# Reading a Nanobody Interface: The Mannitol Phosphotransferase IIA Component

The target is the mannitol-specific phosphotransferase enzyme IIA component from bacteria, part of a system that brings sugar into the cell and phosphorylates it. The chain modelled here may be a single domain of the full protein.

Target sequence: MEIQKSLIKINQNFSNKEEAIKYCGSLLVDGGYVKPNYISAMIERDRELSVYMGNFIAIPHGTDESKKEVLKTGVAIVQVPRGVNFGTVENPKIATMLFGIAGIKEEHLELIQKISIFCADVDNVVKLADAQTIEEIAKYFEN

The binder is a nanobody, a single antibody domain that usually meets its target through three loops, CDR1, CDR2 and CDR3.

Starting design: QVQLVESGGGLVQPGRSLRLSCAASGYTYYVLTSAWYRQAPGKQRELVASINLFENIDYADSVKGRFTISRDNGKNTVYLQMNSLKPEDTAVYYCNVHDGYYWGQGTQVTVSS

Predicted structure:
Amino acid sequence: MEIQKSLIKINQNFSNKEEAIKYCGSLLVDGGYVKPNYISAMIERDRELSVYMGNFIAIPHGTDESKKEVLKTGVAIVQVPRGVNFGTVENPKIATMLFGIAGIKEEHLELIQKISIFCADVDNVVKLADAQTIEEIAKYFEN
Amino acid sequence: QVQLVESGGGLVQPGRSLRLSCAASGYTYYVLTSAWYRQAPGKQRELVASINLFENIDYADSVKGRFTISRDNGKNTVYLQMNSLKPEDTAVYYCNVHDGYYWGQGTQVTVSS
Repeated sequence: MEIQKSLIKINQNFSNKEEAIKYCGSLLVDGGYVKPNYISAMIERDRELSVYMGNFIAIPHGTDESKKEVLKTGVAIVQVPRGVNFGTVENPKIATMLFGIAGIKEEHLELIQKISIFCADVDNVVKLADAQTIEEIAKYFEN
Repeated sequence: QVQLVESGGGLVQPGRSLRLSCAASGYTYYVLTSAWYRQAPGKQRELVASINLFENIDYADSVKGRFTISRDNGKNTVYLQMNSLKPEDTAVYYCNVHDGYYWGQGTQVTVSS
């Protein structure tokens, strides 16, 4: 998985999950990875089936139909040390790391798989959320 | 290539139970979300339940408390336990993995006297 440091943002704060998803999408738009309509598809995708994965991570991505909005494969990594709730008040689902993704063809599935394997060990998610620099975060994904 | 095979459907009386199975082959683990969808005649396909690698589970409101999704990693199989079945649960049930990419062919569930 090739990581672009320009798509890594640390110390972000969001009031709600919609704001967080839009931010991830905006990084992908601004980097030339997706067309602007992909952001709406990311919101729609979360409403169909939550993009919260557990272990304090979420993986925002678009609907299957939004593949036409993807220009190139990429991942935006957003650190949210204070967390953002992807659940309800009664059943909170707190994410401290967000991985906004887009993939040509089936490449988004490979990204989700790699991220999920790494983050299945919650200690790895803690290390990402505690990272002090973009370089520390990038280092974990340089394989 | 992932292959999904659903089984366990059938005709049952209201109030009874069925257990659906989705066996995956060509893929050695469920790191992505696995889901059950259903489609009744003349209706759009709807999400019923989902489970991911981290055991994060979601249910449609219409089935909460009656249906349970579970996973057996050793058998590479996802289950849907359907209790207290109603005529409204009549549909073709589809297994789905990898965020909508791989679909099974479906298994019919009919709840009727």

Residues are numbered sequentially along each chain, not by an antibody scheme. In the starting design, CDR1 lies around Tyr27 to Thr33, CDR2 around Ser50 to Asp58, and CDR3 around His98 to Tyr102. The model finds no dependable placement for this design on the target, so we begin without a trustworthy list of contacts.

Structures and binding effects alike are computed here; none is an experimental finding. Each variant is compared with the running best, the strongest design predicted so far.

## 1. T33I/N56D

The first mutations replace Thr33 in CDR1 with isoleucine and Asn56 in CDR2 with aspartate. Neither old residue has a contact we can rely on.

T33I/N56D vs. the running best: stronger, by prediction. Both mutations are carried forward. Ile33 now sits against target residues Leu49 and Met53, while Asp56 contacts target Lys93 and forms a salt bridge with it. The likely reason is a match of character, greasy against greasy and negative against positive, though the pair cannot be credited separately.

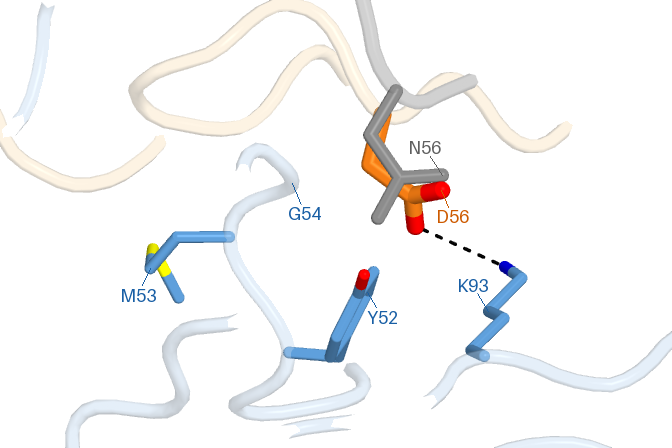
Close-up of N56D near target residues Tyr52, Met53, Gly54 and Lys93, with the old side chain in gray, the new one in orange and the target in blue. Here and below, any dashes link polar atoms that lie close in one sampled model; the text goes by what most predictions agree on, which may be fewer bonds.

## 2. Y30Q/N52W/F54N/D56W

One CDR1 and three CDR2 residues change. Tyr30 contacts target residues Gln113 and Ser116. Asn52 packs against target Met53, and its side chain hydrogen-bonds to the backbone of target Tyr52. Phe54 is the most deeply engaged: it shares a backbone-to-backbone hydrogen bond with target Met53 and nestles among Met53, Gly54, Asn55, Ile57, Ser116, Cys119 and Ala120. Asp56 holds its salt bridge to target Lys93.

This variant, modelled in complex with the target, is seemingly a much weaker binder, and the running best stands. No reliable new contacts can be read. Swapping Phe54 for small, polar asparagine probably sacrifices much of the greasy contact, but four mutations came together.

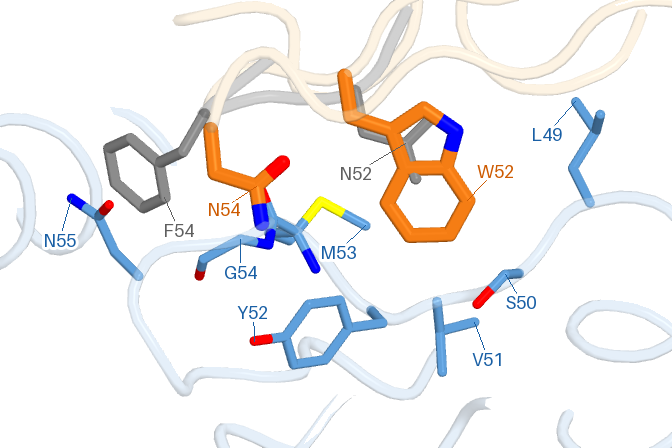
Close-up of F54N and N52W, with the variant laid onto the earlier design's pose, near target residues Leu49 to Asn55.

## 3. Y29F/L53I

Tyr29 in CDR1 rests on target Leu109, and Leu53 in CDR2 on target residues Met53 and Ser116. Both replacements are conservative: phenylalanine lacks only tyrosine's hydroxyl, and isoleucine is leucine with its branch moved.

Binding to the target after Y29F/L53I: reduced, tentatively, in the model's estimate. Neither mutation is kept. The new side chains have no dependable placement, and the old contacts don't explain why such mild changes should cost anything.

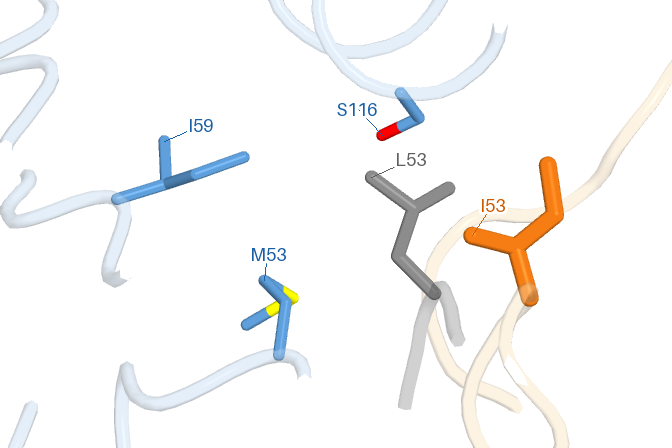
Close-up of L53I near target residues Met53, Ile59 and Ser116.

## 4. Y29A/L32R/S50Y/N52D

Tyr29 again contacts target Leu109. Leu32, in CDR1, sits among target residues Met53, Ile59 and Ile112. Ser50, at the start of CDR2, touches target Leu49, and Asn52 keeps its contacts with target residues Tyr52 and Met53.

If Y29A/L32R/S50Y/N52D is made, binding to the target is likely to be far poorer, the model predicts. The running best is unchanged. The variant's contacts cannot be trusted, but L32R would bring a positive charge to a hydrophobic patch, a plausible part of the loss.

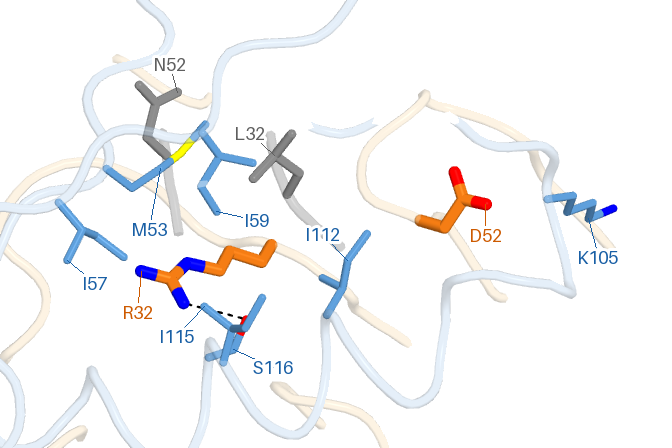
Close-up of L32R and N52D near target residues Met53, Ile57, Ile59, Lys105, Ile112, Ile115 and Ser116.

## 5. D58W/G100T

Asp58, at the end of CDR2, forms a salt bridge with target Lys93, alongside the one from Asp56. Gly100 in CDR3 only grazes target Asp64.

For the D58W/G100T variant, the interface with the target is predicted to bind far worse, and neither mutation is retained. There is no reliable new pose to inspect. Tryptophan carries no charge to offer the lysine, which may contribute, but G100T could matter too.

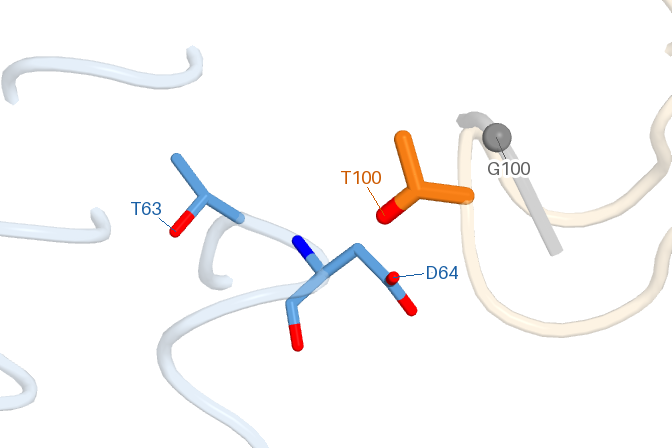
Close-up of G100T near target residues Thr63 and Asp64.

## 6. I33F/F54N/D99W/Y102M

Ile33 contacts target residues Leu49 and Met53, and Phe54 fills the same broad contact as before. In CDR3, Asp99 packs against target Arg45, forms a salt bridge with it, and hydrogen-bonds to target His61. Tyr102 makes only a light contact with target Leu109.

In the presence of I33F/F54N/D99W/Y102M, binding to the target appears diminished in the prediction, and the running best remains in place. The new residues have no dependable contacts. Losing the negative partner of Arg45 is one likely cost among several possible ones.

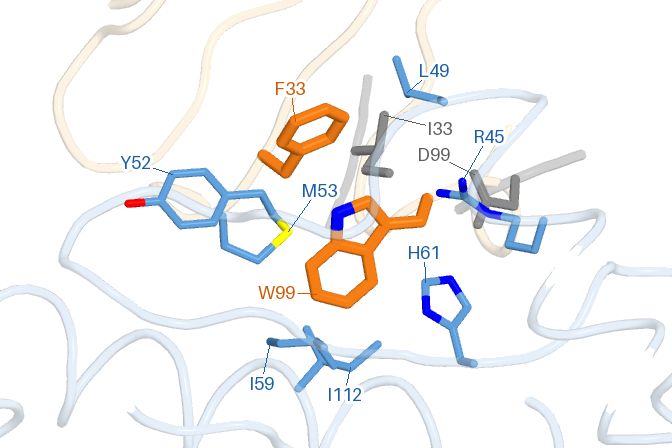
Close-up of D99W and I33F near target residues Arg45, Leu49, Tyr52, Met53, Ile59, His61 and Ile112.

## 7. Y30V/S34M/E55G/I57T

Tyr30 contacts target residues Gln113 and Ser116. Ser34 and Ile57 have no lasting contact with the target, and Glu55 just brushes target Met53.

Y30V/S34M/E55G/I57T vs. the running best: far stronger, by prediction. All four mutations are carried forward. Val30 now makes a backbone hydrogen bond to target Gln113. Met34 remains without a target contact, Gly55 still brushes Met53, and Thr57 lightly meets target Lys93. Elsewhere, Asn52 gains contact with target Tyr52, and His98 gains contact with target Arg45 and a hydrogen bond to target Glu48. Some contacts disappear: Leu32 with Ile59, Leu47 with Leu49, and the packing, though not the salt bridge, of Asp99 with Arg45. This mixed tally doesn't account for so large a gain.

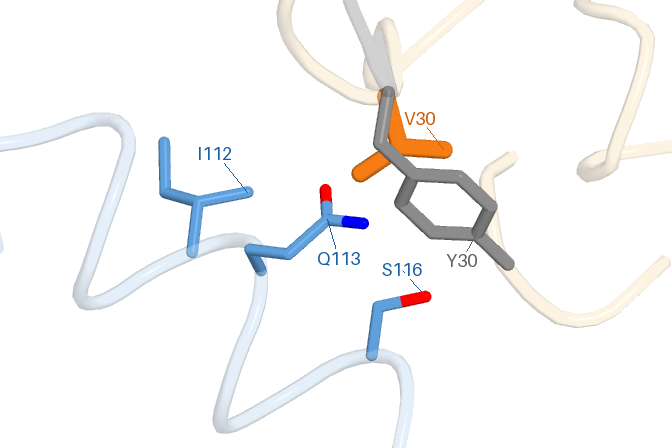
Close-up of Y30V near target residues Ile112, Gln113 and Ser116.

## 8. H98P/G100K

Both mutations fall in CDR3. His98 contacts target residues Arg45, Glu48 and Leu49 and hydrogen-bonds to Glu48. Gly100 makes a backbone hydrogen bond to target Asp64.

The H98P/G100K variant, modelled in complex with the target, is seemingly no different as a binder, so the running best is kept. Pro98 retains only Leu49, and Lys100 lightly touches target Ile104. Leu32 regains Ile59 but loses Met53 and Ile112, and Val30 loses its hydrogen bond to Gln113. His98's polar contacts may therefore be dispensable, unless G100K offsets their loss.

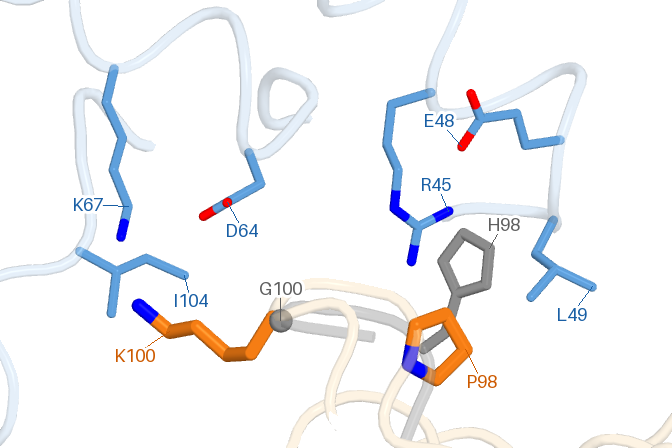
Close-up of H98P and G100K near target residues Arg45, Glu48, Leu49, Asp64, Lys67 and Ile104.

## 9. F54L/H98K

Phe54 still occupies its extensive contact in CDR2, and His98 still meets target residues Arg45, Glu48 and Leu49.

Binding to the target after F54L/H98K: greatly reduced, tentatively, according to the model. Neither mutation is adopted, and neither new side chain is reliably placed. Lysine would bring a positive charge towards positively charged Arg45, a plausible penalty, but F54L may be equally responsible.

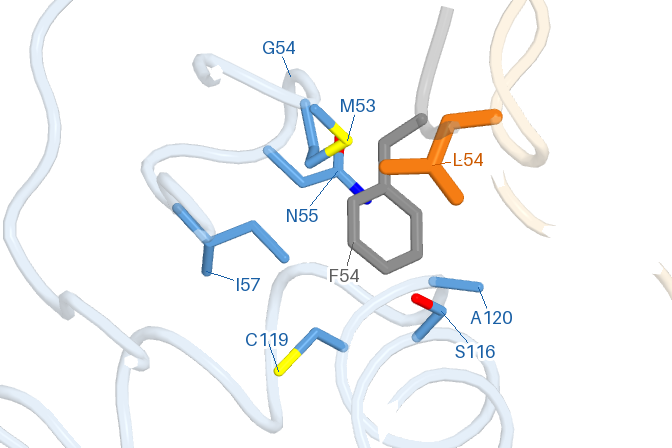
Close-up of F54L near target residues Met53, Gly54, Asn55, Ile57, Ser116, Cys119 and Ala120.

## 10. Y29F/H98E

Tyr29 rests on target Leu109, and His98 has the same three target neighbours, including its hydrogen-bonding partner Glu48.

If Y29F/H98E is made, binding to the target is likely to be much poorer, by prediction, and the running best stays. Phe29 now only skims Leu109, and Glu98 only skims target His61. The backbone hydrogen bonds from Val30 to Gln113 and from Gly100 to Asp64 also vanish, while Asp99 no longer lies close to like-charged Asp64. Glutamate is probably unwelcome near negatively charged Glu48.

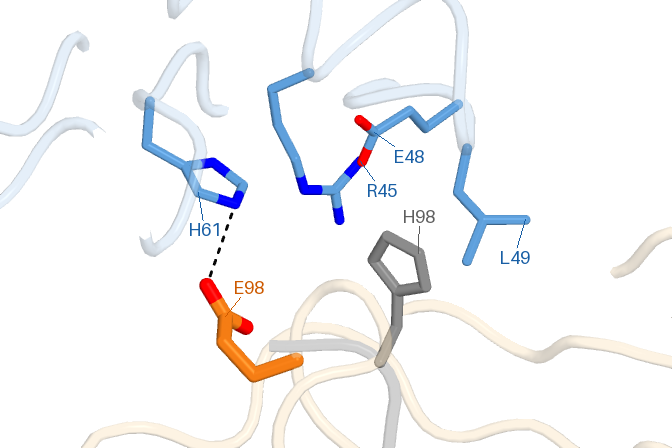
Close-up of H98E near target residues Arg45, Glu48, Leu49 and His61.

## 11. F54L/D99Q

Phe54 has its usual contacts. Asp99 forms a salt bridge with target Arg45 and a hydrogen bond with target His61, despite lying near the like charge of target Asp64.

For the F54L/D99Q variant, the interface with the target is predicted to bind far worse, so both original residues remain. No new contacts are dependable. Glutamine is polar but uncharged, so it cannot replace the salt bridge; that probably hurts, alongside any effect of F54L.

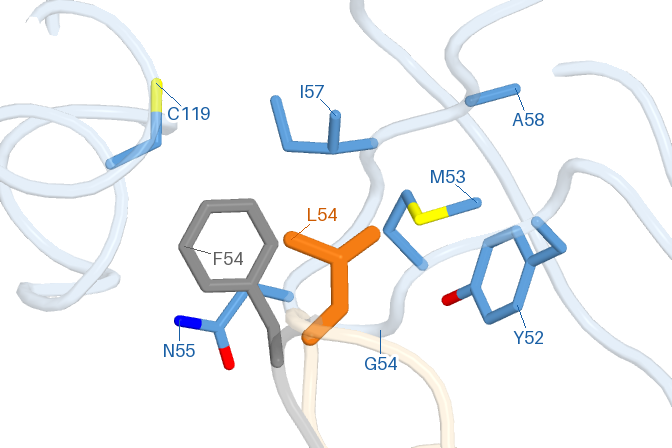
Close-up of F54L, with the variant laid onto the earlier design's pose, near target residues Tyr52, Met53, Gly54, Asn55, Ile57, Ala58 and Cys119.

## 12. V31F/H98P

Val31 in CDR1 has no lasting target contact. His98 contacts Arg45, Glu48 and Leu49 on the target.

In the presence of V31F/H98P, binding to the target appears enhanced in the prediction, and both mutations are carried forward. Phe31 still makes no steady contact, and Pro98 keeps only Leu49. Leu32 gains target Ile59, while Ile33 gives up Met53. These contacts don't explain the improvement, and the two mutations remain unseparated.

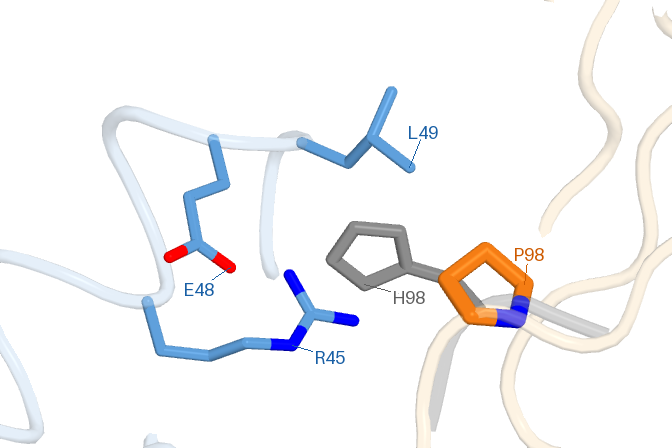
Close-up of H98P near target residues Arg45, Glu48 and Leu49.

## 13. V30I/L53F/D56L/D99E

Val30 makes a backbone hydrogen bond to target Gln113. Leu53 contacts target residues Met53 and Ser116. Asp56 contacts target residues Tyr52 and Lys93, with a salt bridge to the lysine, and Asp99 bridges to target Arg45.

V30I/L53F/D56L/D99E vs. the running best: far weaker, by prediction. None is kept. The binder shifts on the target. Ile30 keeps the backbone hydrogen bond, Phe53 keeps only Ser116, and Leu56 keeps only Tyr52. Glu99 leaves Arg45 for Leu109 and Ile112, with a backbone hydrogen bond to target His108. Losing both salt bridges is a likely cause; aspartate's extra length as glutamate evidently doesn't preserve the one at position 99.

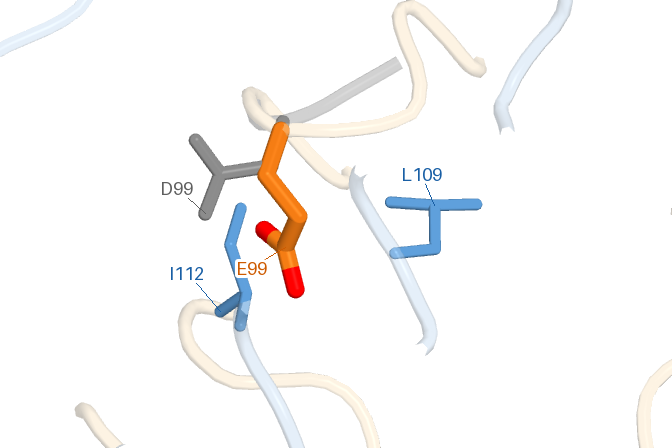
Close-up of D99E, with the old binder laid onto the new pose, near target residues Leu109 and Ile112.

## 14. L53P/D99L

Leu53 again contacts target residues Met53 and Ser116, and Asp99 again pairs with target Arg45 and His61.

The L53P/D99L variant, modelled in complex with the target, is seemingly a far weaker binder, and the running best holds. The pose shifts once more. Pro53 keeps Met53 but not Ser116. Leu99 settles against target residues Ile59, His61 and Ile112, with a backbone hydrogen bond to His108. The new greasy contacts probably don't repay the lost salt bridge.

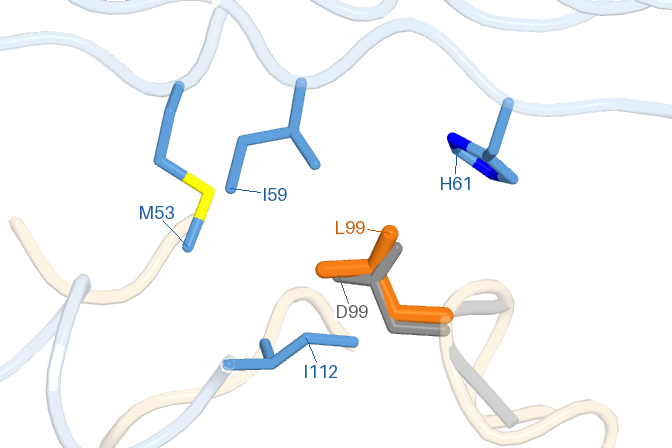
Close-up of D99L, with the old binder laid onto the new pose, near target residues Met53, Ile59, His61 and Ile112.

## 15. F54Y/T57N

Phe54 fills its broad contact, and Thr57 lightly touches target Lys93.

Binding to the target after F54Y/T57N: reduced, tentatively, as modelled. Neither mutation is taken up. Yet Tyr54 preserves every contact of Phe54 and adds side-chain hydrogen bonds to the backbone of target residues Ser116 and Ala120, while Asn57 behaves like Thr57. The contacts alone would not foretell a loss; perhaps a polar hydroxyl is costly to bury here.

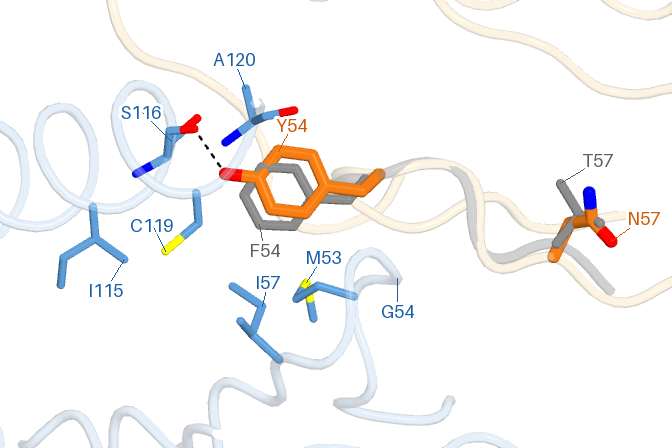
Close-up of F54Y and T57N near target residues Met53, Gly54, Ile57, Ile115, Ser116, Cys119 and Ala120.

## 16. Y27I/I33F/N52I/D56E

Tyr27, at the start of CDR1, contacts target Leu109, and Ile33 contacts target Leu49. Asn52 packs against target residues Tyr52 and Met53, and its side chain hydrogen-bonds to the backbone of Ser50 and Tyr52. Asp56 contacts Tyr52 and bridges to Lys93.

If Y27I/I33F/N52I/D56E is made, binding to the target is likely to be far poorer, the model suggests, and the running best is unchanged. The pose shifts: Ile27 loses its contact, Phe33 trades Leu49 for Met53, Ile52 keeps only Met53, and Glu56 keeps the salt bridge but not Tyr52. Isoleucine's side chain cannot hydrogen-bond, so N52I is a probable contributor.

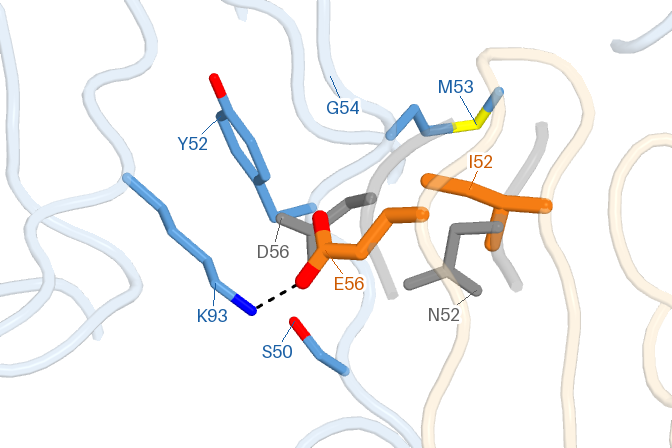
Close-up of D56E and N52I near target residues Ser50, Tyr52, Met53, Gly54 and Lys93.

## The best design

The overall best is the V31F/H98P variant, which also carries T33I, N56D, Y30V, S34M, E55G and I57T. It is predicted to bind far better than the starting design, and its modelled placement is now dependable.

Final design: QVQLVESGGGLVQPGRSLRLSCAASGYTYVFLIMAWYRQAPGKQRELVASINLFGDTDYADSVKGRFTISRDNGKNTVYLQMNSLKPEDTAVYYCNVPDGYYWGQGTQVTVSS

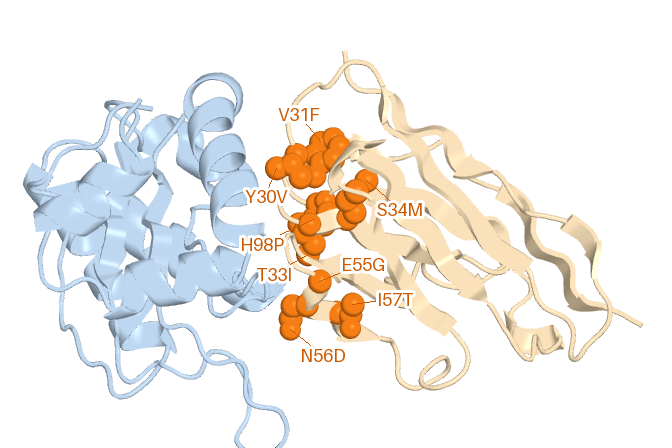
The whole final complex, with the target in pale blue, the binder in pale orange and the side chains that differ from the start as orange spheres.

## What this target wants from a binder

Every variant combined mutations, so these lessons describe what the predictions favor, not proven effects of single residues.

CDR2 carries much of the interface. Position 54 favors phenylalanine, set among target residues Met53 to Ile57 and Ser116 to Ala120; variants with asparagine, leucine or even tyrosine there all fared worse. Position 56 favors aspartate, facing target Lys93. Glutamate kept that salt bridge in a variant that still lost badly, so charge alone may not suffice. Asparagine at 52 and leucine at 53 also look worth keeping.

CDR1 offers a mostly greasy surface. Leu32 and Ile33 suit target residues Leu49, Met53, Ile59 and Ile112, while Tyr27 and Tyr29 lie against Leu109. A charge at position 32 looks risky. Valine at 30 belongs to a favorable set, with its backbone bonded to Gln113.

In CDR3, position 99 favors aspartate, which pairs with target Arg45 despite nearby Asp64; tryptophan, glutamine, glutamate and leucine all appeared in weaker variants. Position 98 tolerates proline, whereas either charge there accompanied large predicted losses.

The broad advice is to keep the aromatic anchor at 54, match the charges of Lys93 and Arg45 with aspartates, and avoid placing charge against the greasy patch. The gains that came with residues making little or no contact, such as Met34 and Phe31, are a reminder that contacts explain only part of a prediction.